The surface this nanobody covers consists mainly of a helix and a neighbouring strand on an archaeal transcription regulator, a protein containing an AsnC/Lrp ligand-binding domain. The helix offers small hydrophobic side chains flanked by polar and charged ones, and the strand offers backbone groups for hydrogen bonding. All structures and effects on binding described here come from computation, not experiment.

Target sequence: MLLQNIFLGRFMVHGYVLITASLGKALEVAEKVSKVKGVKKACAVTGKFDVIAPFEVENLSEVAEVVVKGIHCIEGVCGTQTSICVHCEEH

Starting nanobody: QLQLVESGGGLVQAGGSLRLSCTASGSYLAIGWFRQGPGKEREFVAVIYADDGRTYYVDSVKGRFTISRDNAKNTLYLQMNSLKSEDTAVYYCAALGLSGYDAYFYWGKGTRVTVSS

Predicted starting complex, target first:
């Protein structure tokens, strides 16, 4: 089990969708991803991935809605990897 | 690593029916179908969410296509009725699966559906 509280639905699920995009499409993909329900923002980035999108949803089923219905339906999205937060340190 | 194997594609006349199958090698959060028509971009078709079996369809296939699964066989189905020439595409099984604390989106190799007018 990933997190005890995620399975019980007691806390919000946080994470990051790491997106690879078609050549030259990173800014367009970021703009469209930023509008997906549950996505907090979308950043076009350097490195292995082209767009990183933090999200906050109520359960794992909603993570699947963000990734499948929201992001993979966008033109120019080639692949995704989603990291689910176990803990976040704040200042 | 989640493996997805599609089958059931073929040639069918307009107005006809076809049933696609996809066998998954493991568990998933969601599994569904995408398609890519000639000269077109890949588009979403339908999905089932594993936790409650809730389904969602693209508007163009509502009322004609039914997504279902047999959990004992870990097999996903797409029943396609009232087929139209615009349904001609390579149909891909796709799934969101967990590996540790990460989720990955997996694709099958696709199965071709041709609807003759």

Residues are numbered sequentially along each chain, not by an antibody scheme. Each mutant carries one replacement in the binder and is compared with the parent sequence, meaning the best design up to that point.

L29V shortens a binder leucine that only grazes the target's Leu60 and Ala64. The mutant ranks lower than the parent sequence. It cannot be placed reliably on the target, and so light an original contact does little to explain the loss.

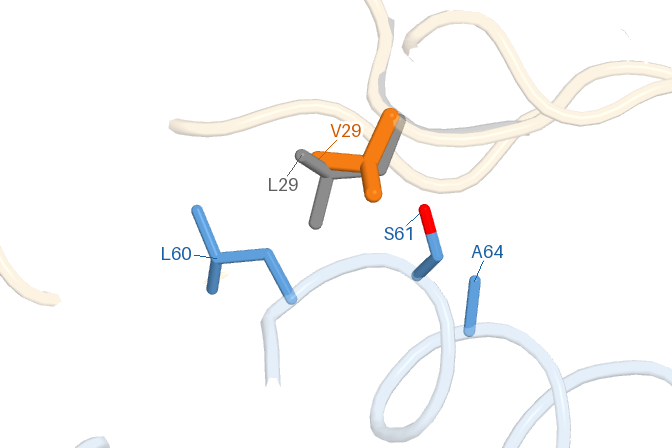
L29V, with the old side chain in gray, the new one in orange, and target residues Leu60, Ser61 and Ala64 in blue. Throughout, dashed lines are the polar contacts of just the one model drawn; a bond that most other predictions lack is treated as absent in the text.

F105L removes an aromatic ring that rests against Val68 and His72 of the target helix. Predicted affinity decreases. No dependable binding arrangement emerges, but a plausible reason is that leucine covers these two residues less well than a broad, flat ring.

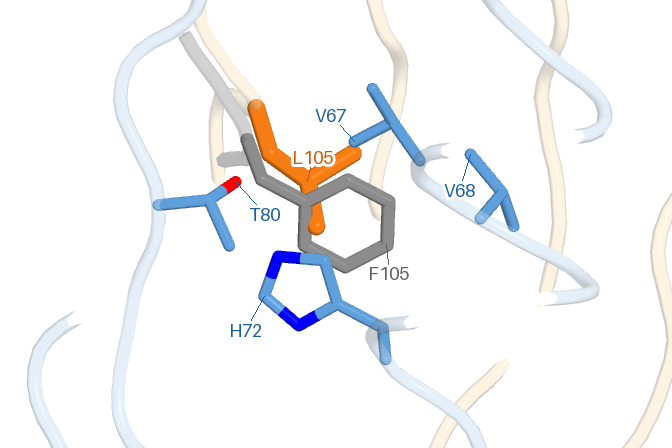
F105L beside target residues Val67, Val68, His72 and Thr80.

A103Y puts a tyrosine in place of an alanine whose backbone hydrogen-bonds to the backbone of the target's Thr82. Predicted affinity increases greatly, and this mutant becomes the parent sequence. Tyr103 keeps the backbone bond and lays its ring against the target's Leu60 and Ile84, probably burying hydrophobic surface that alanine cannot reach. Next door, the binder's Asp102 gains a hydrogen bond to target Gln81 and contacts with Gln81 and Thr82. Together these seem to outweigh the loss of binder Tyr101's backbone bond to target Ile84 and its contact with Val86.

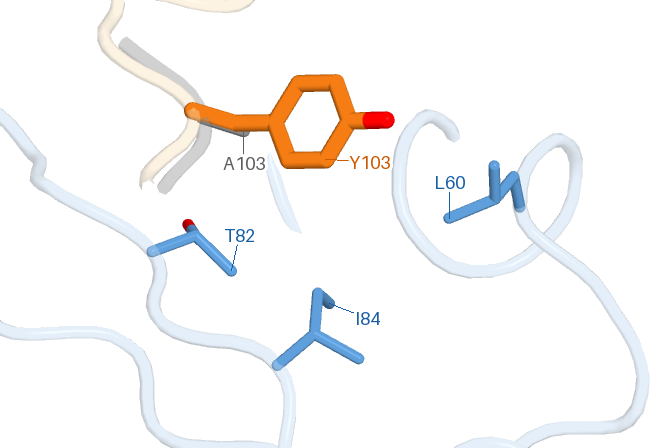
A103Y with target residues Leu60, Thr82 and Ile84.

Y103S exchanges that tyrosine, which touches the target's Leu60 and Ile84, for a small polar residue. The mutant ranks far lower, and its position on the target is uncertain. Serine, like alanine, could supply the backbone bond, so the advantage of tyrosine probably lies in its side chain.

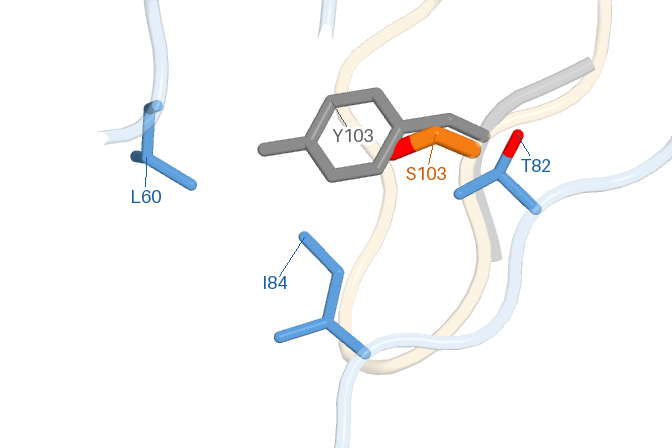
Y103S with target residues Leu60, Thr82 and Ile84.

The binder's Leu96 sits against Ala64 and Val67 of the target helix, and L96I moves its branch point closer to the backbone. Predicted affinity decreases. Ile96 keeps both contacts and adds target Val68, which the binder's Phe44 now touches too, so the local packing does not explain the result. Farther away, a salt bridge that the parent sequence makes between binder Glu41 and target Lys25 disappears.

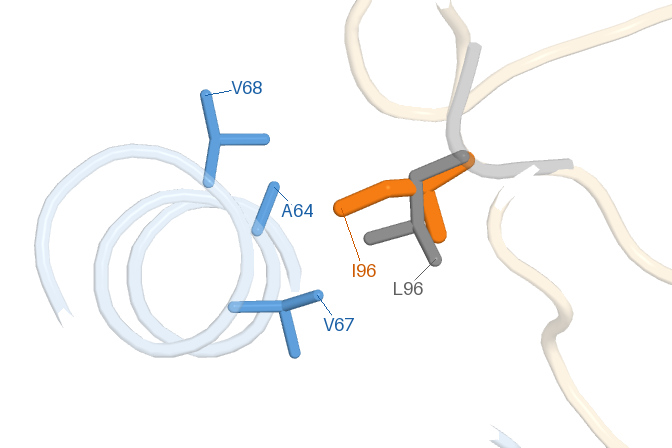
L96I and target residues Ala64, Val67 and Val68.

D102Y replaces an aspartate that hydrogen-bonds to the target's Gln81 and Ser83 and lies along the strand from Gln81 to Ser83. A large decrease in predicted affinity follows. Tyr102 still touches Gln81 and Ser83 but makes neither hydrogen bond, suggesting that a short polar group suits this spot better than a bulky ring. The binder also loses its Glu41 salt bridge and the contact of Tyr103 with target Leu60.

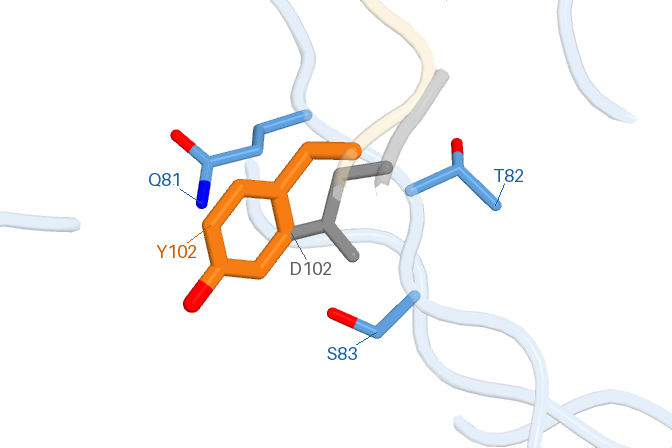
D102Y alongside target residues Gln81, Thr82 and Ser83.

Tyr104 of the binder both leans on and hydrogen-bonds to the target's Gln81. With Y104T, the design ranks far below the parent sequence. Threonine merely brushes target Thr80 and appears too short to reach Gln81, even though it too has a hydroxyl group.

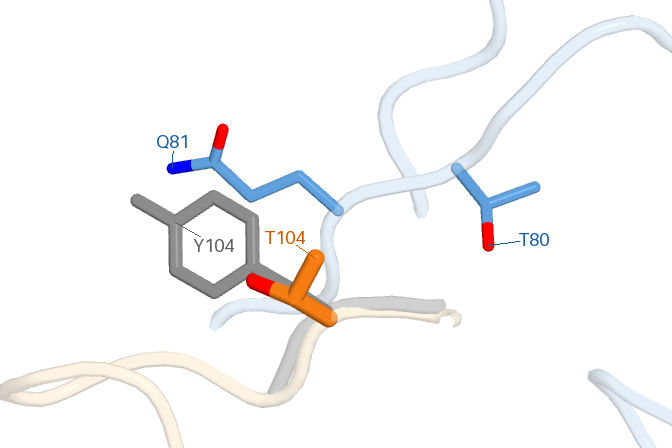
Y104T near target residues Thr80 and Gln81.

V47I adds one carbon to a binder valine in contact with the target's Val68. Predicted affinity decreases sharply. Ile47 still meets Val68, and the only contact lost is the binder's Glu41 salt bridge. The site may have little spare room, but the contacts do not account for so large a drop.

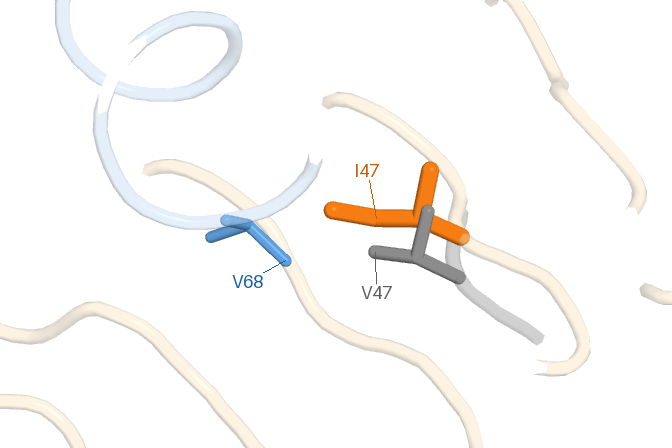
V47I next to target residue Val68.

F105I puts a branched aliphatic side chain in place of the ring on the target's Val68 and His72. In the parent sequence, Phe105 also shares a backbone hydrogen bond with target Thr80. This mutant ranks much lower. It yields no trustworthy complex, though the result agrees with F105L in suggesting that hydrophobicity alone cannot stand in for the ring.

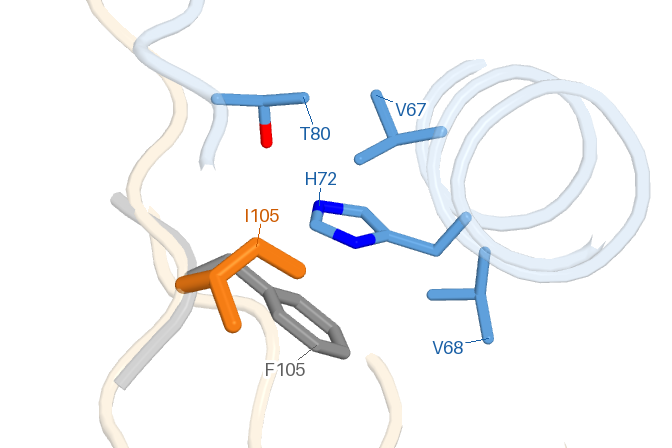
F105I laid onto the pose of the parent sequence, with target residues Val67, Val68, His72 and Thr80.

V47W brings a large aromatic group to the position where valine meets the target's Val68. The mutant ranks lower. Trp47 retains that contact, while the binder loses the Glu41 salt bridge and Tyr103's contact with target Leu60. Valine may simply fit best, but size is not the whole explanation, since tryptophan costs less than isoleucine.

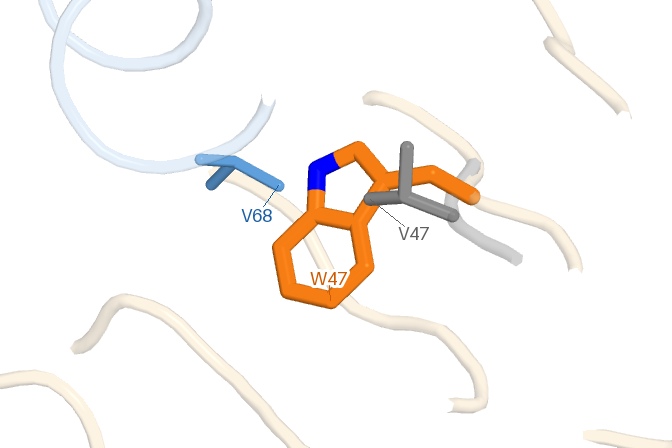
V47W next to target residue Val68.

Y49N swaps a ring lying across the target's Ala64 and Glu65 for a short amide. Predicted affinity decreases steeply. Asn49 makes only glancing contact with target Ser61 and Ala64, and the binder's Arg54 loses its hydrogen bond to Ser61 and its salt bridge to Glu65. The Glu41 bridge goes as well. Binder Phe34, Asp52 and Tyr56 gain contacts with target Val68, Ser61 and Glu65 respectively, but these apparently cannot make up for uncovering the helix.

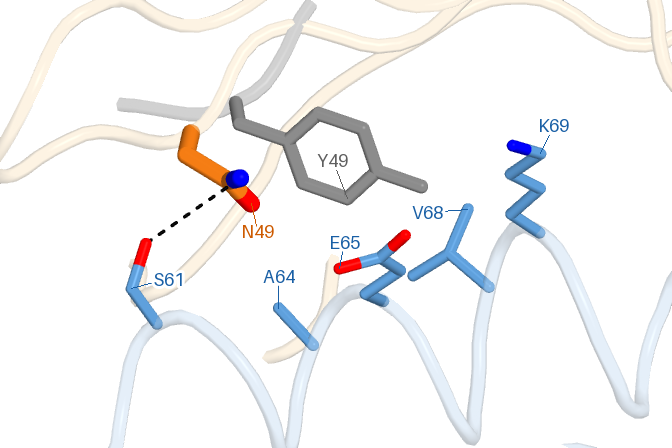
Y49N with target residues Ser61, Ala64, Glu65, Val68 and Lys69.

In Y104H, a smaller ring takes over from the tyrosine that touches and hydrogen-bonds to the target's Gln81. The design ranks lower than the parent sequence. His104 preserves the packing but not the hydrogen bond. As threonine loses both and fares worse, both probably contribute.

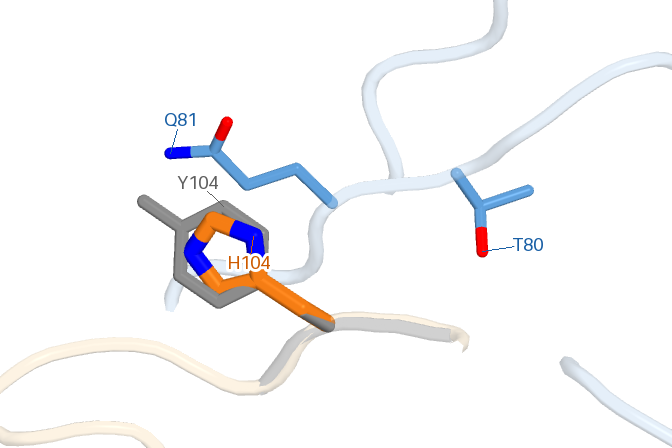
Y104H near target residues Thr80 and Gln81.

D51S removes the charge from a binder residue that hydrogen-bonds to the target's Ser61. Predicted affinity is essentially unchanged, and the parent sequence is kept. Ser51 makes the same bond, so the charge seems unnecessary. The binder's Glu41 salt bridge vanishes here without evident cost, which makes it a weak explanation for the earlier decreases.

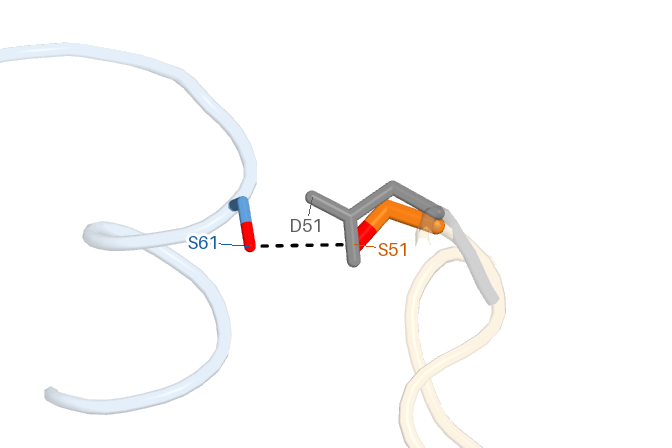
D51S beside target residue Ser61.

F105T introduces a small polar residue where phenylalanine covers the target's Val68 and His72 and bonds through its backbone to Thr80. The result ranks far lower. Its binding mode is unresolved, but leucine, isoleucine and threonine all fall short here, pointing to a need for the ring's size and shape.

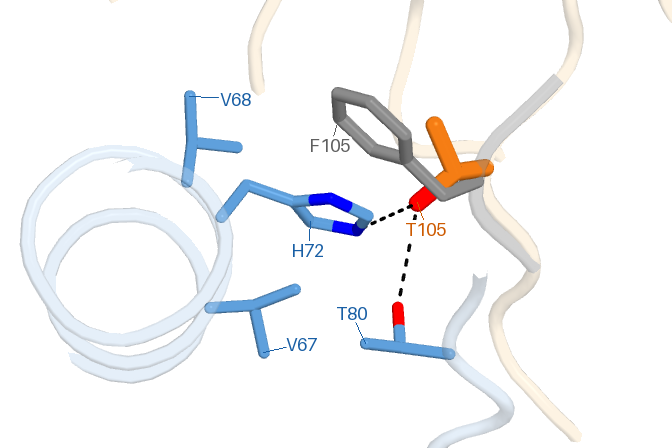
F105T beside target residues Val67, Val68, His72 and Thr80.

Y49M offers a flexible hydrophobic chain in place of the ring on the target's Ala64 and Glu65. Predicted affinity decreases. Met49 keeps both contacts, and binder Phe34 and Tyr56 gain interactions with target Val68 and Glu65 respectively. The Glu41 bridge and Tyr103's contact with target Leu60 are lost. The order of tyrosine, then methionine, then asparagine suggests that broad coverage of this patch matters.

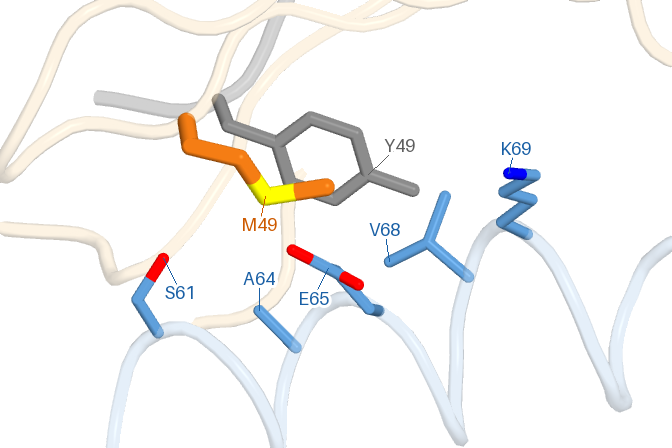
Y49M with target residues Ser61, Ala64, Glu65, Val68 and Lys69.

Y56Q turns a binder tyrosine resting on the target's Lys69 into a glutamine. The mutant ranks far higher and becomes the parent sequence. Gln56 stays against Lys69 and adds a hydrogen bond to target Glu65. Elsewhere, binder Phe34 and Phe44 gain contacts with target Val68 and Lys69 respectively, and binder Asp52 hydrogen-bonds to target Ser61. The binder gives up the Glu41 bridge, Tyr103's contact with Leu60 and Phe105's backbone bond to Thr80. A flexible amide plausibly suits this charged stretch better than a ring. The bond to Glu65 may not be the whole reason, since Tyr56 forms one in both lower-ranking mutants at position 49.

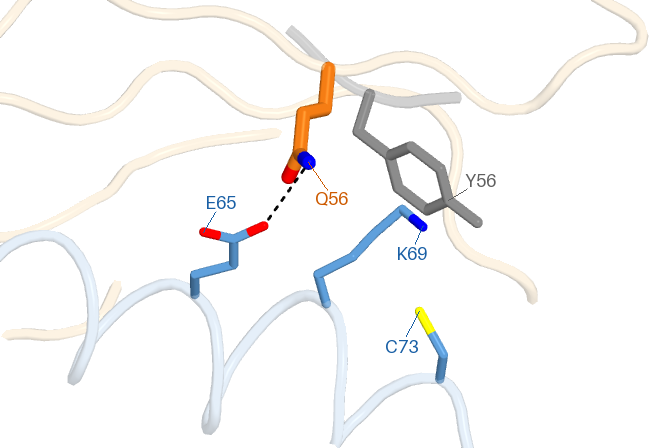
Y56Q with target residues Glu65, Lys69 and Cys73.

The best design overall carries A103Y and Y56Q. It ranks far above the starting nanobody, and its interface is predicted with confidence.

Final sequence: QLQLVESGGGLVQAGGSLRLSCTASGSYLAIGWFRQGPGKEREFVAVIYADDGRTQYVDSVKGRFTISRDNAKNTLYLQMNSLKSEDTAVYYCAALGLSGYDYYFYWGKGTRVTVSS

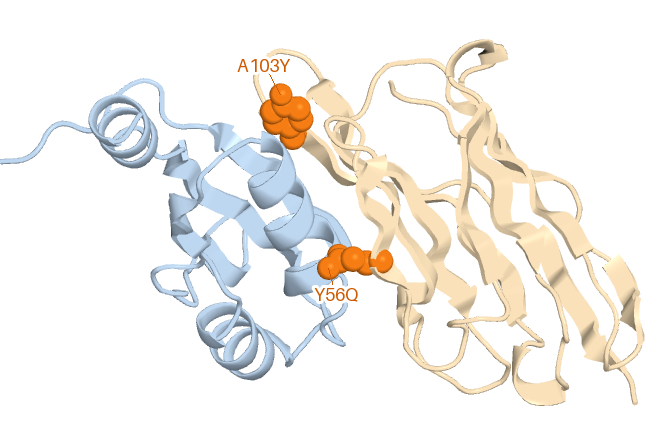
The final complex, with the target in pale blue, the binder in pale orange, and the side chains introduced by A103Y and Y56Q as orange spheres.

Along the target strand, the predictions favor a binder with Asp102, Tyr103 and Tyr104. Position 102 suits a short polar side chain that hydrogen-bonds to the target's Gln81 and Ser83. Position 103 suits a large ring that covers target Ile84 while its backbone pairs with Thr82, and position 104 a ring that can both touch and hydrogen-bond to Gln81.

Over the target helix, they favor binder Phe105 on Val68 and His72, Tyr49 across Ala64 and Glu65, Val47 against Val68, and Leu96 against Ala64 and Val67, with leucine retained at position 29. The helix's polar residues are best met by polar partners: binder Gln56 and Arg54 for target Glu65, and a hydrogen-bonding group for target Ser61. At binder position 51, aspartate and serine serve about equally.

The predictions argue against shrinking or removing the binder's rings at 49, 103, 104 and 105, placing a bulky ring at 102, or enlarging Val47. Even conservative aliphatic replacements at 29, 47 and 96 lower predicted affinity, so similar chemistry is no assurance of a similar fit on this surface.